Fitting a nanobody to a helical patch on an ArsR-type protein

A patch of mostly greasy side chains with a few polar groups poses a double problem: a binder must cover the hydrophobic surface closely without leaving the polar groups short of partners. The site here, on an HTH ArsR-type domain-containing protein from Entotheonella, mixed valines, threonines and a phenylalanine with an asparagine and an arginine.

Target sequence: MKPIVDLIETETLPRYSDAFKALGHPARLQIFFFLVTKGAEGGNVSEIKAHVGIPDSTLSHHLETLRHAQLLHSDKQQQWIYYRVNVEMTNDLVRLLTACC

Starting nanobody: QVQLQESGGGSVQAGGSLKLSCAASGRTSGIIEMGWFRQAPGQDREFVATIILGFLTVYADSVKGRFTISRDNAKNTGYLQMNSLKPEDTAVYYCAATENILLRKPEDADYWGQGTQVTVSS

Structure prediction before any mutation:
Amino acid sequence: MKPIVDLIETETLPRYSDAFKALGHPARLQIFFFLVTKGAEGGNVSEIKAHVGIPDSTLSHHLETLRHAQLLHSDKQQQWIYYRVNVEMTNDLVRLLTACC
Amino acid sequence: QVQLQESGGGSVQAGGSLKLSCAASGRTSGIIEMGWFRQAPGQDREFVATIILGFLTVYADSVKGRFTISRDNAKNTGYLQMNSLKPEDTAVYYCAATENILLRKPEDADYWGQGTQVTVSS
Repeated sequence: MKPIVDLIETETLPRYSDAFKALGHPARLQIFFFLVTKGAEGGNVSEIKAHVGIPDSTLSHHLETLRHAQLLHSDKQQQWIYYRVNVEMTNDLVRLLTACC
Repeated sequence: QVQLQESGGGSVQAGGSLKLSCAASGRTSGIIEMGWFRQAPGQDREFVATIILGFLTVYADSVKGRFTISRDNAKNTGYLQMNSLKPEDTAVYYCAATENILLRKPEDADYWGQGTQVTVSS
């Protein structure tokens, strides 16, 4: 059982900090929220590109940034790469931000 | 615990509109996603719409363009505006909520309302 809402655990702060830094870009916010609406199945690169409308090389960089920050998972289904929201990390971040209330 | 109470159901002729409300009470600060399911007689509960974090919306294909989901976080109340109603929309409508970000199937819900009847006559 974790979300970690206890901020005295210093081992978890860099992970959350990296996630917030990755979300601190308009295109990455658009990608992330789009993938939240796609649910557990996520979306492939073509679907993401159609939604956000940015060049392929830029999109690839943003997806890697989000994946490295543990906000997205990727997996290969047949010949397609799908991205989906890391549900556990997302829940942890929401709970972290709302724990005061 | 969280309690959900639906209201706004009723009877309407085809082409009409209804607005459903779902009031949440209790320990509501943990709710990430609220949504609506419906169940027609002899059918399984089916997904209708959900609102995530108060602003991201997802709709079943059968209701897109006709239904609008919204949430008033200050009142802990969700709404489902149903326009251009059809006889096939007749069902008991259930409010659902979860403490996780994905609410697409009945088993995803942590909390359920009692249901409110919507009847659309031809």

All structures and outcomes below came from a computational model, so they are plausible predictions that have not been checked by experiment. Residues are numbered sequentially along each chain, not by an antibody scheme.

At the start, the binder's CDR2 loop laid I52, F55, L56 and V58 over target F33, V36 and T37. Its CDR3 loop hydrogen-bonded to target N91 and R95 and covered target G39, A40, V87 and T90. Each mutant was built on the best design so far, the incumbent, and compared with it. Changes always refer to binder residues.

The I101L substitution in CDR3 enhanced predicted affinity and was kept. Like isoleucine, leucine rested against target V87 and T90 and made a backbone hydrogen bond to target N91, so the contacts did not explain the gain.

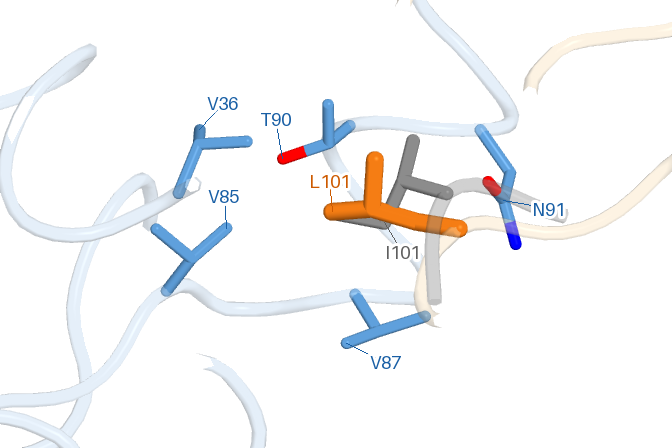
I101L beside target V87, T90 and N91, with the old side chain gray, the new one orange and target residues blue. Each close-up shows one of several predicted models, with close polar atoms joined by dashes; the text counts only contacts that most of the models share.

Modelled binding with L56F worsened sharply. The CDR2 leucine had spanned target F33, V36 and T37, whereas phenylalanine reached only F33, and binder F55 lost its own hold on that residue. The ring was probably too bulky for the space.

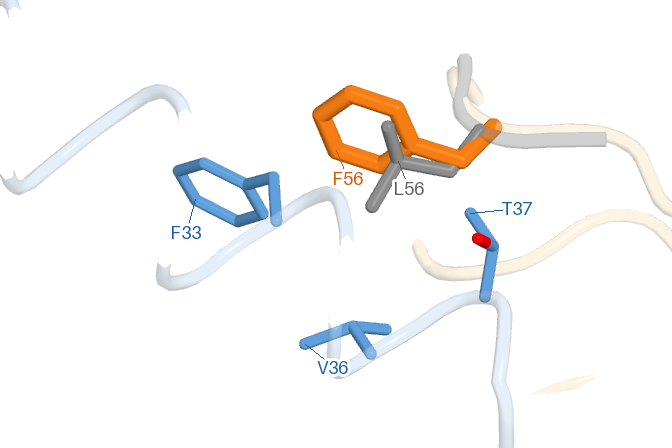
L56F with target F33, V36 and T37.

L53F+T98S+N100D seemed to help binding in the model and became the incumbent. In CDR2, residue 53 moved from target V94 to target F33 and V36. In CDR3, aspartate kept the hydrogen bond to target N91, packed against it, and replaced a hydrogen bond to target R95 with a salt bridge, pairing opposite charges. Binder E99 lost its backbone bond to that arginine, and binder residue 98 had no lasting contact in either form.

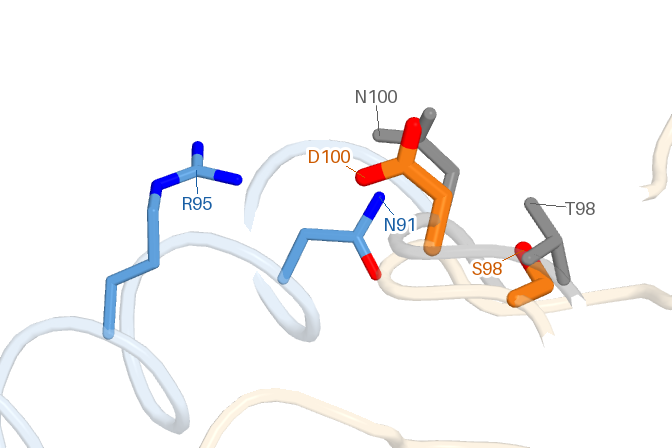
N100D and T98S with target N91 and R95.

Following G30R+D100E+K105E, the binder was predicted to bind about as strongly as before, so the incumbent stayed. Glutamate at 100 preserved the salt bridge to target R95 and the packing against target N91, though not the hydrogen bond. The new CDR1 arginine only grazed target T98, A99 and C101, and binder residue 105 remained unengaged.

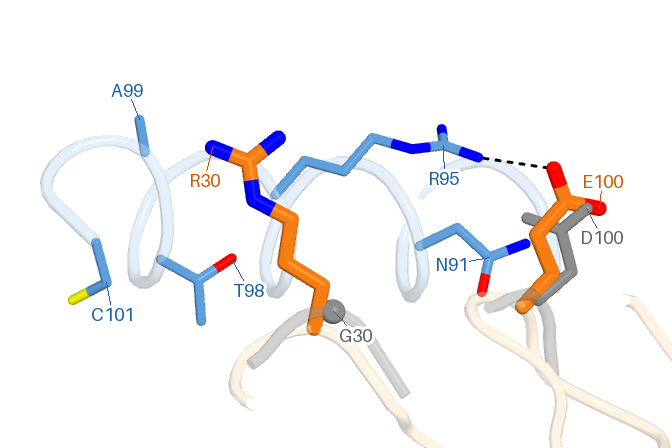
D100E and G30R with target N91, R95, T98, A99 and C101.

S29E+R104L made for a much worse predicted binder. In CDR1, residue 29 went from brushing target T98 and C101 to brushing only T98. In CDR3, residue 104 gave up light contact with target V36, T37 and G39, and binder L102 came away from target A40 and V87. That indirect loss may have mattered most.

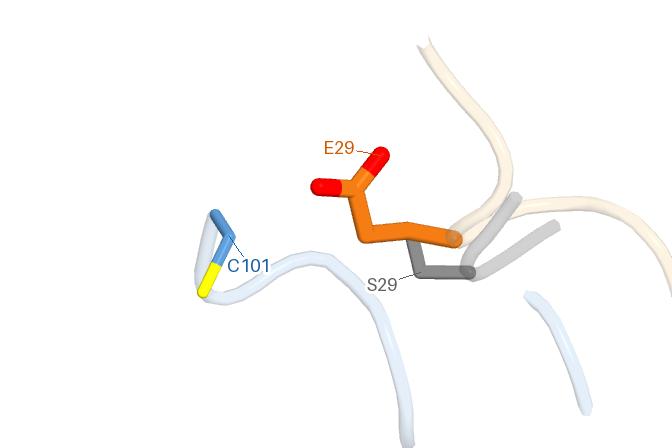
S29E with target C101.

The L101I+L102D mutant's computed grip was far looser. Residue 101 kept its contacts, but aspartate at 102 lost leucine's packing against target A40 and V87, retaining G39 and hydrogen-bonding to the A40 backbone. Burying a charge on this nonpolar surface was likely costly, and contacts gained elsewhere did not compensate.

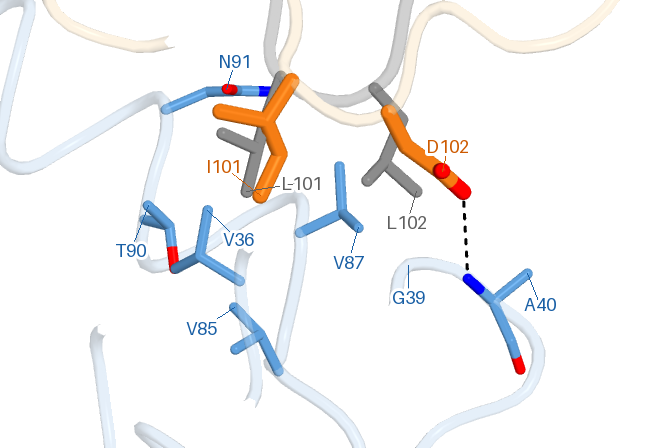
L101I and L102D with target G39, A40, V87, T90 and N91.

The D100E+L101F+K105E combination greatly reduced predicted affinity. Phenylalanine at 101 left target T90 and reached target V36 and V85, while glutamate at 100 lost the salt bridge and scarcely met target N91. Residue 105 still made no stable contact. Since both glutamates had been tolerated earlier, suspicion fell on the ring.

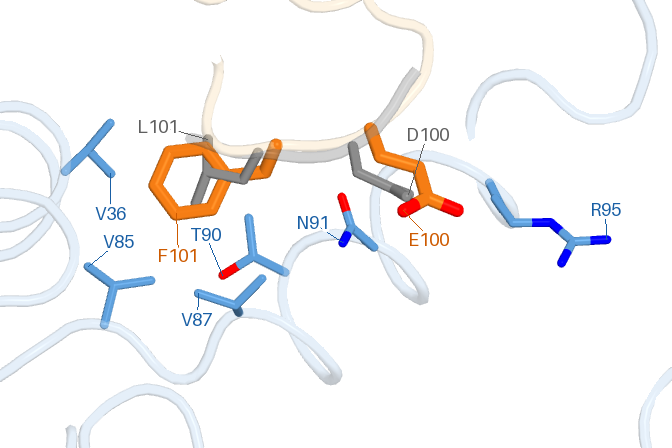
L101F and D100E with target V36, V85, V87, N91 and R95.

Binding with F53L+L101F was expected to worsen greatly. Residue 53 retreated from target F33 and V36 to V94, and residue 101 traded target V87 for packing against V36, N91 and V94. The larger ring touched more of the target, but either change could have caused the loss.

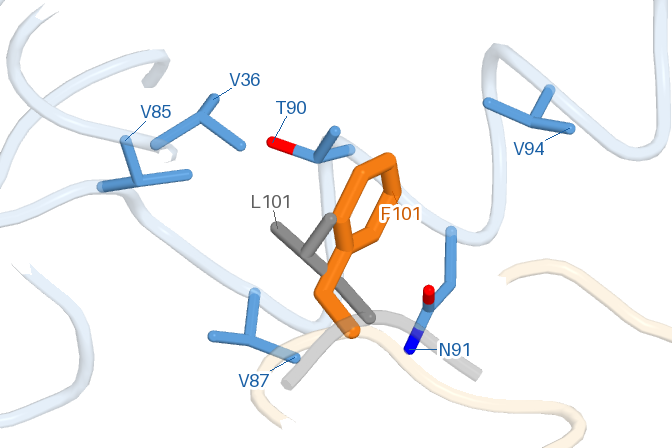
L101F with target V36, V87, T90, N91 and V94.

I52W+F55I+D100H appeared to hurt modelled binding badly. The original residues had supplied packing against target V36 and F33 and the salt bridge to target R95. The mutant could not be placed reliably on the target, leaving no new contacts to interpret.

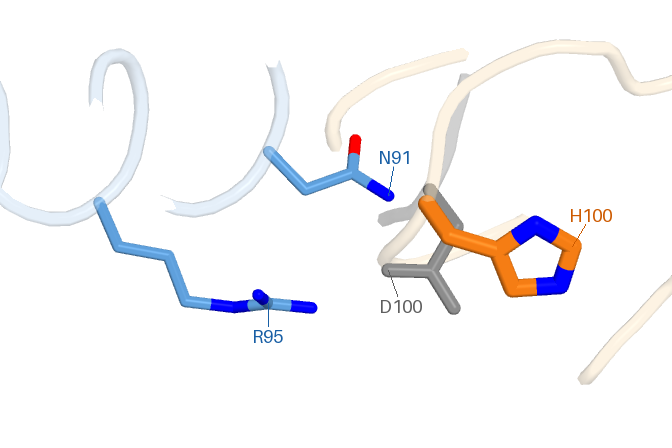
D100H with target N91 and R95.

After L56W+V58Y, the nanobody was predicted to bind far more weakly. Its position on the target was also uncertain. Two large aromatics may have overcrowded the surface around target F33, V36 and T37, where leucine and valine had fitted.

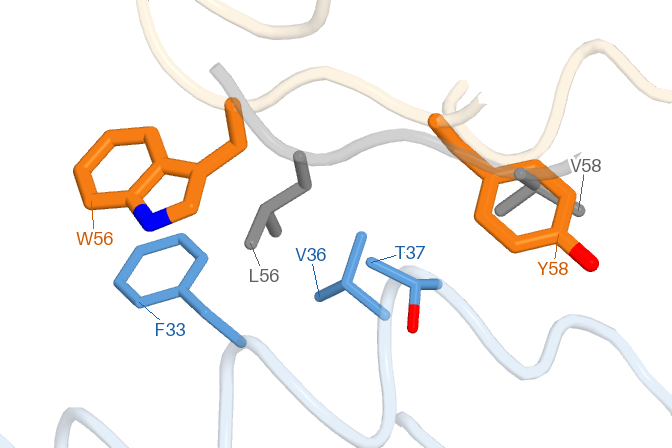
L56W and V58Y with target F33, V36 and T37.

F55I+V58T made for a much poorer binder in the model, again without a trustworthy bound structure. The pair removed the ring lying against target F33 and put a hydroxyl on the side chain facing target T37, plausibly eroding CDR2's hydrophobic face.

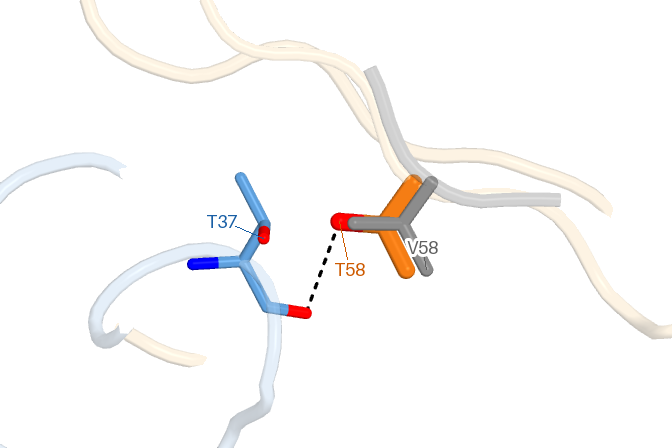
V58T with target T37.

The predicted grip of T57N+L101F was much looser than the incumbent's. Residue 57 lost a faint contact with target T37. Phenylalanine at 101 added target V36 and V85 but lost the backbone hydrogen bond to target N91, while binder F53 slipped off V36. Every mutant carrying L101F had fared badly, suggesting that the ring disturbed its neighbours, although it was not tested alone.

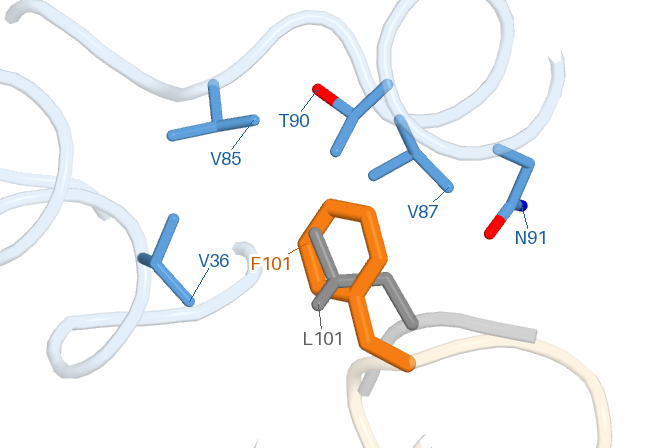
L101F with target V36, V85, V87, T90 and N91.

The L56I+D100T pair reduced computed affinity. Isoleucine no longer reached target T37, and threonine lay against target N91 with neither the hydrogen bond nor the salt bridge to R95. Binder F53 also lost target F33 and V36, so the decline had several possible causes.

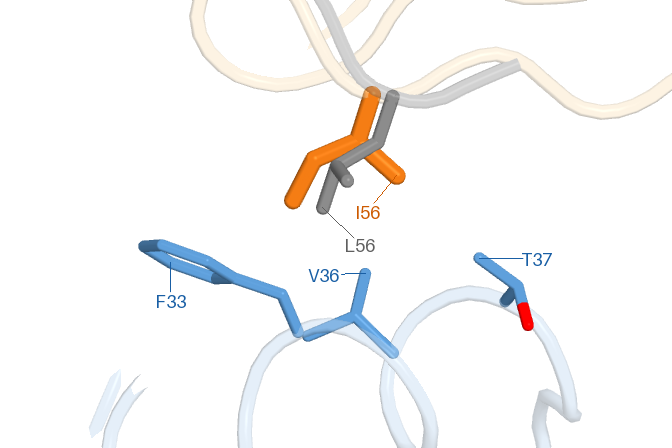
L56I with target F33, V36 and T37.

Predicted binding with F53L alone worsened. Leucine returned to target V94 and abandoned F33 and V36, and regaining the backbone bond from binder E99 to target R95 was not enough. This reversion isolated the value of phenylalanine at 53, which probably lay in its fit against an aromatic, hydrophobic patch.

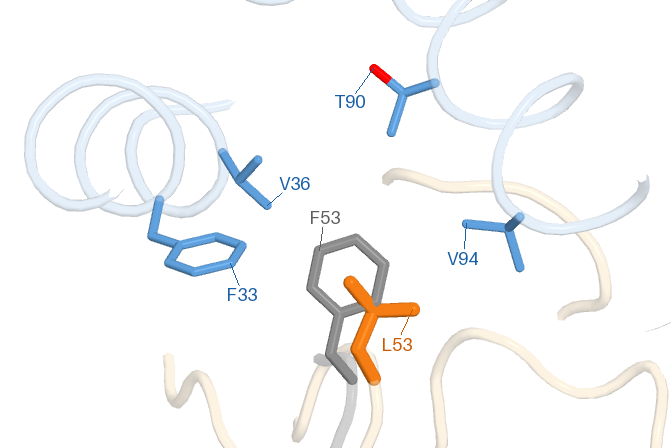
F53L with target F33, V36, T90 and V94.

G30S seemed not to matter for modelled binding and was not kept. Neither glycine nor serine at this CDR1 position made lasting contact with the target.

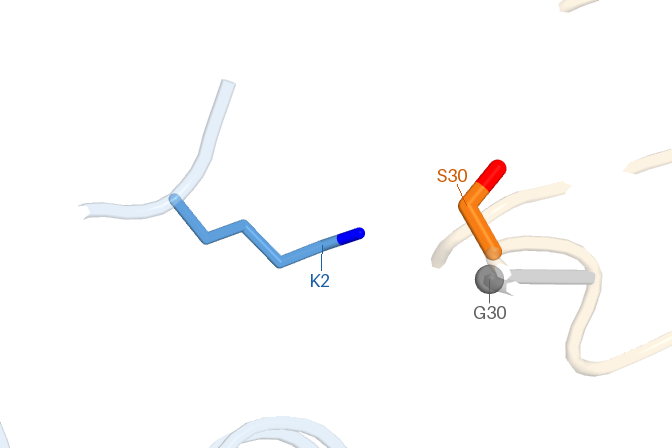
G30S with target K2.

Following F55Y, the binder was expected to bind more weakly. Phenylalanine had sat against target F33, but tyrosine only skimmed it, and new packing between binder S29 and target C101 did not make up the difference. The added hydroxyl may have been hard to accommodate without shifting the ring.

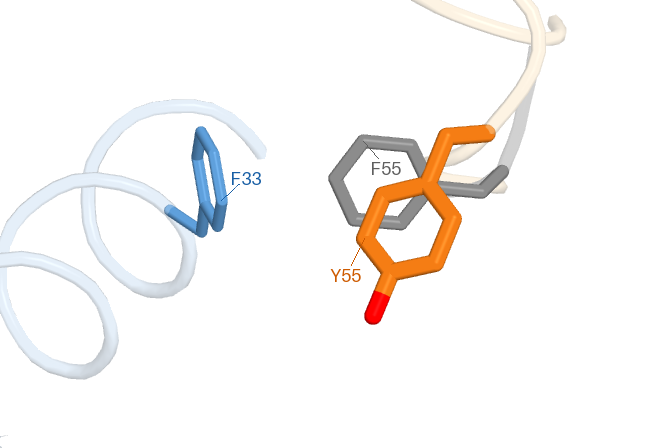
F55Y with target F33.

S29I+L102F made for a better predicted binder and took over as the incumbent. Isoleucine settled against target T98 and C101, which serine had merely brushed. Phenylalanine at 102 kept target G39, A40 and V87 and added V36. Both changes extended hydrophobic contact, so neither could claim sole credit.

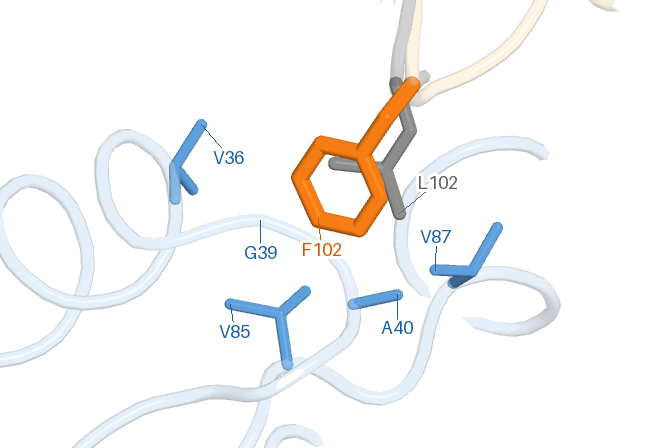
L102F with target V36, G39, A40, V85 and V87.

The I52V mutant's computed grip was neither appreciably tighter nor looser, and the incumbent stood. The shorter CDR2 side chain still reached target V36, suggesting that the extra carbon was dispensable. Binder R104 also gained a hydrogen bond to that residue's backbone.

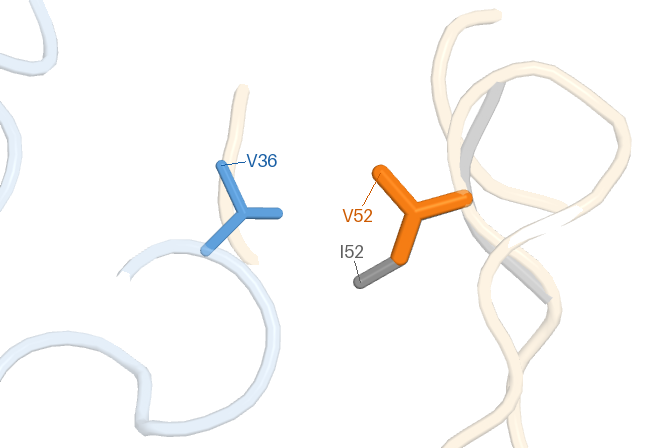
I52V with target V36.

The best design overall carried S29I+L53F+T98S+N100D+I101L+L102F. It was predicted to bind far better than the starting nanobody, with a confidently modelled interface.

Final sequence: QVQLQESGGGSVQAGGSLKLSCAASGRTIGIIEMGWFRQAPGQDREFVATIIFGFLTVYADSVKGRFTISRDNAKNTGYLQMNSLKPEDTAVYYCAASEDLFLRKPEDADYWGQGTQVTVSS

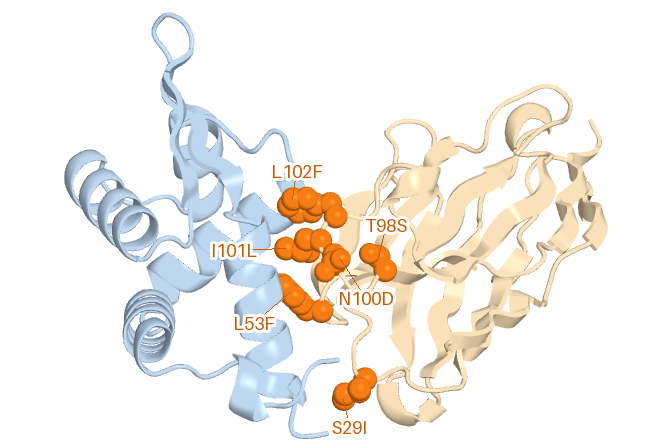
The final complex, with the target pale blue, the binder pale orange and side chains that differ from the start as orange spheres.

The predictions favored a hydrophobic CDR2 face over target F33, V36 and T37: phenylalanines at binder positions 53 and 55, leucine at 56, valine at 58, and isoleucine or valine at 52. In CDR3, they favored an acid at 100 to pair with target R95, and leucine at 101 against target V87 and T90, its backbone bonded to N91. Phenylalanine at binder 102 and isoleucine at binder 29 were favored as a pair.

They argued against an aromatic at binder 56 or a tyrosine at 55 and, from combined changes only, against phenylalanine at 101, a charge at 102, or losing the acid at 100. In the model, this target rewarded hydrophobic side chains sized to each position, with a negative charge facing its arginine.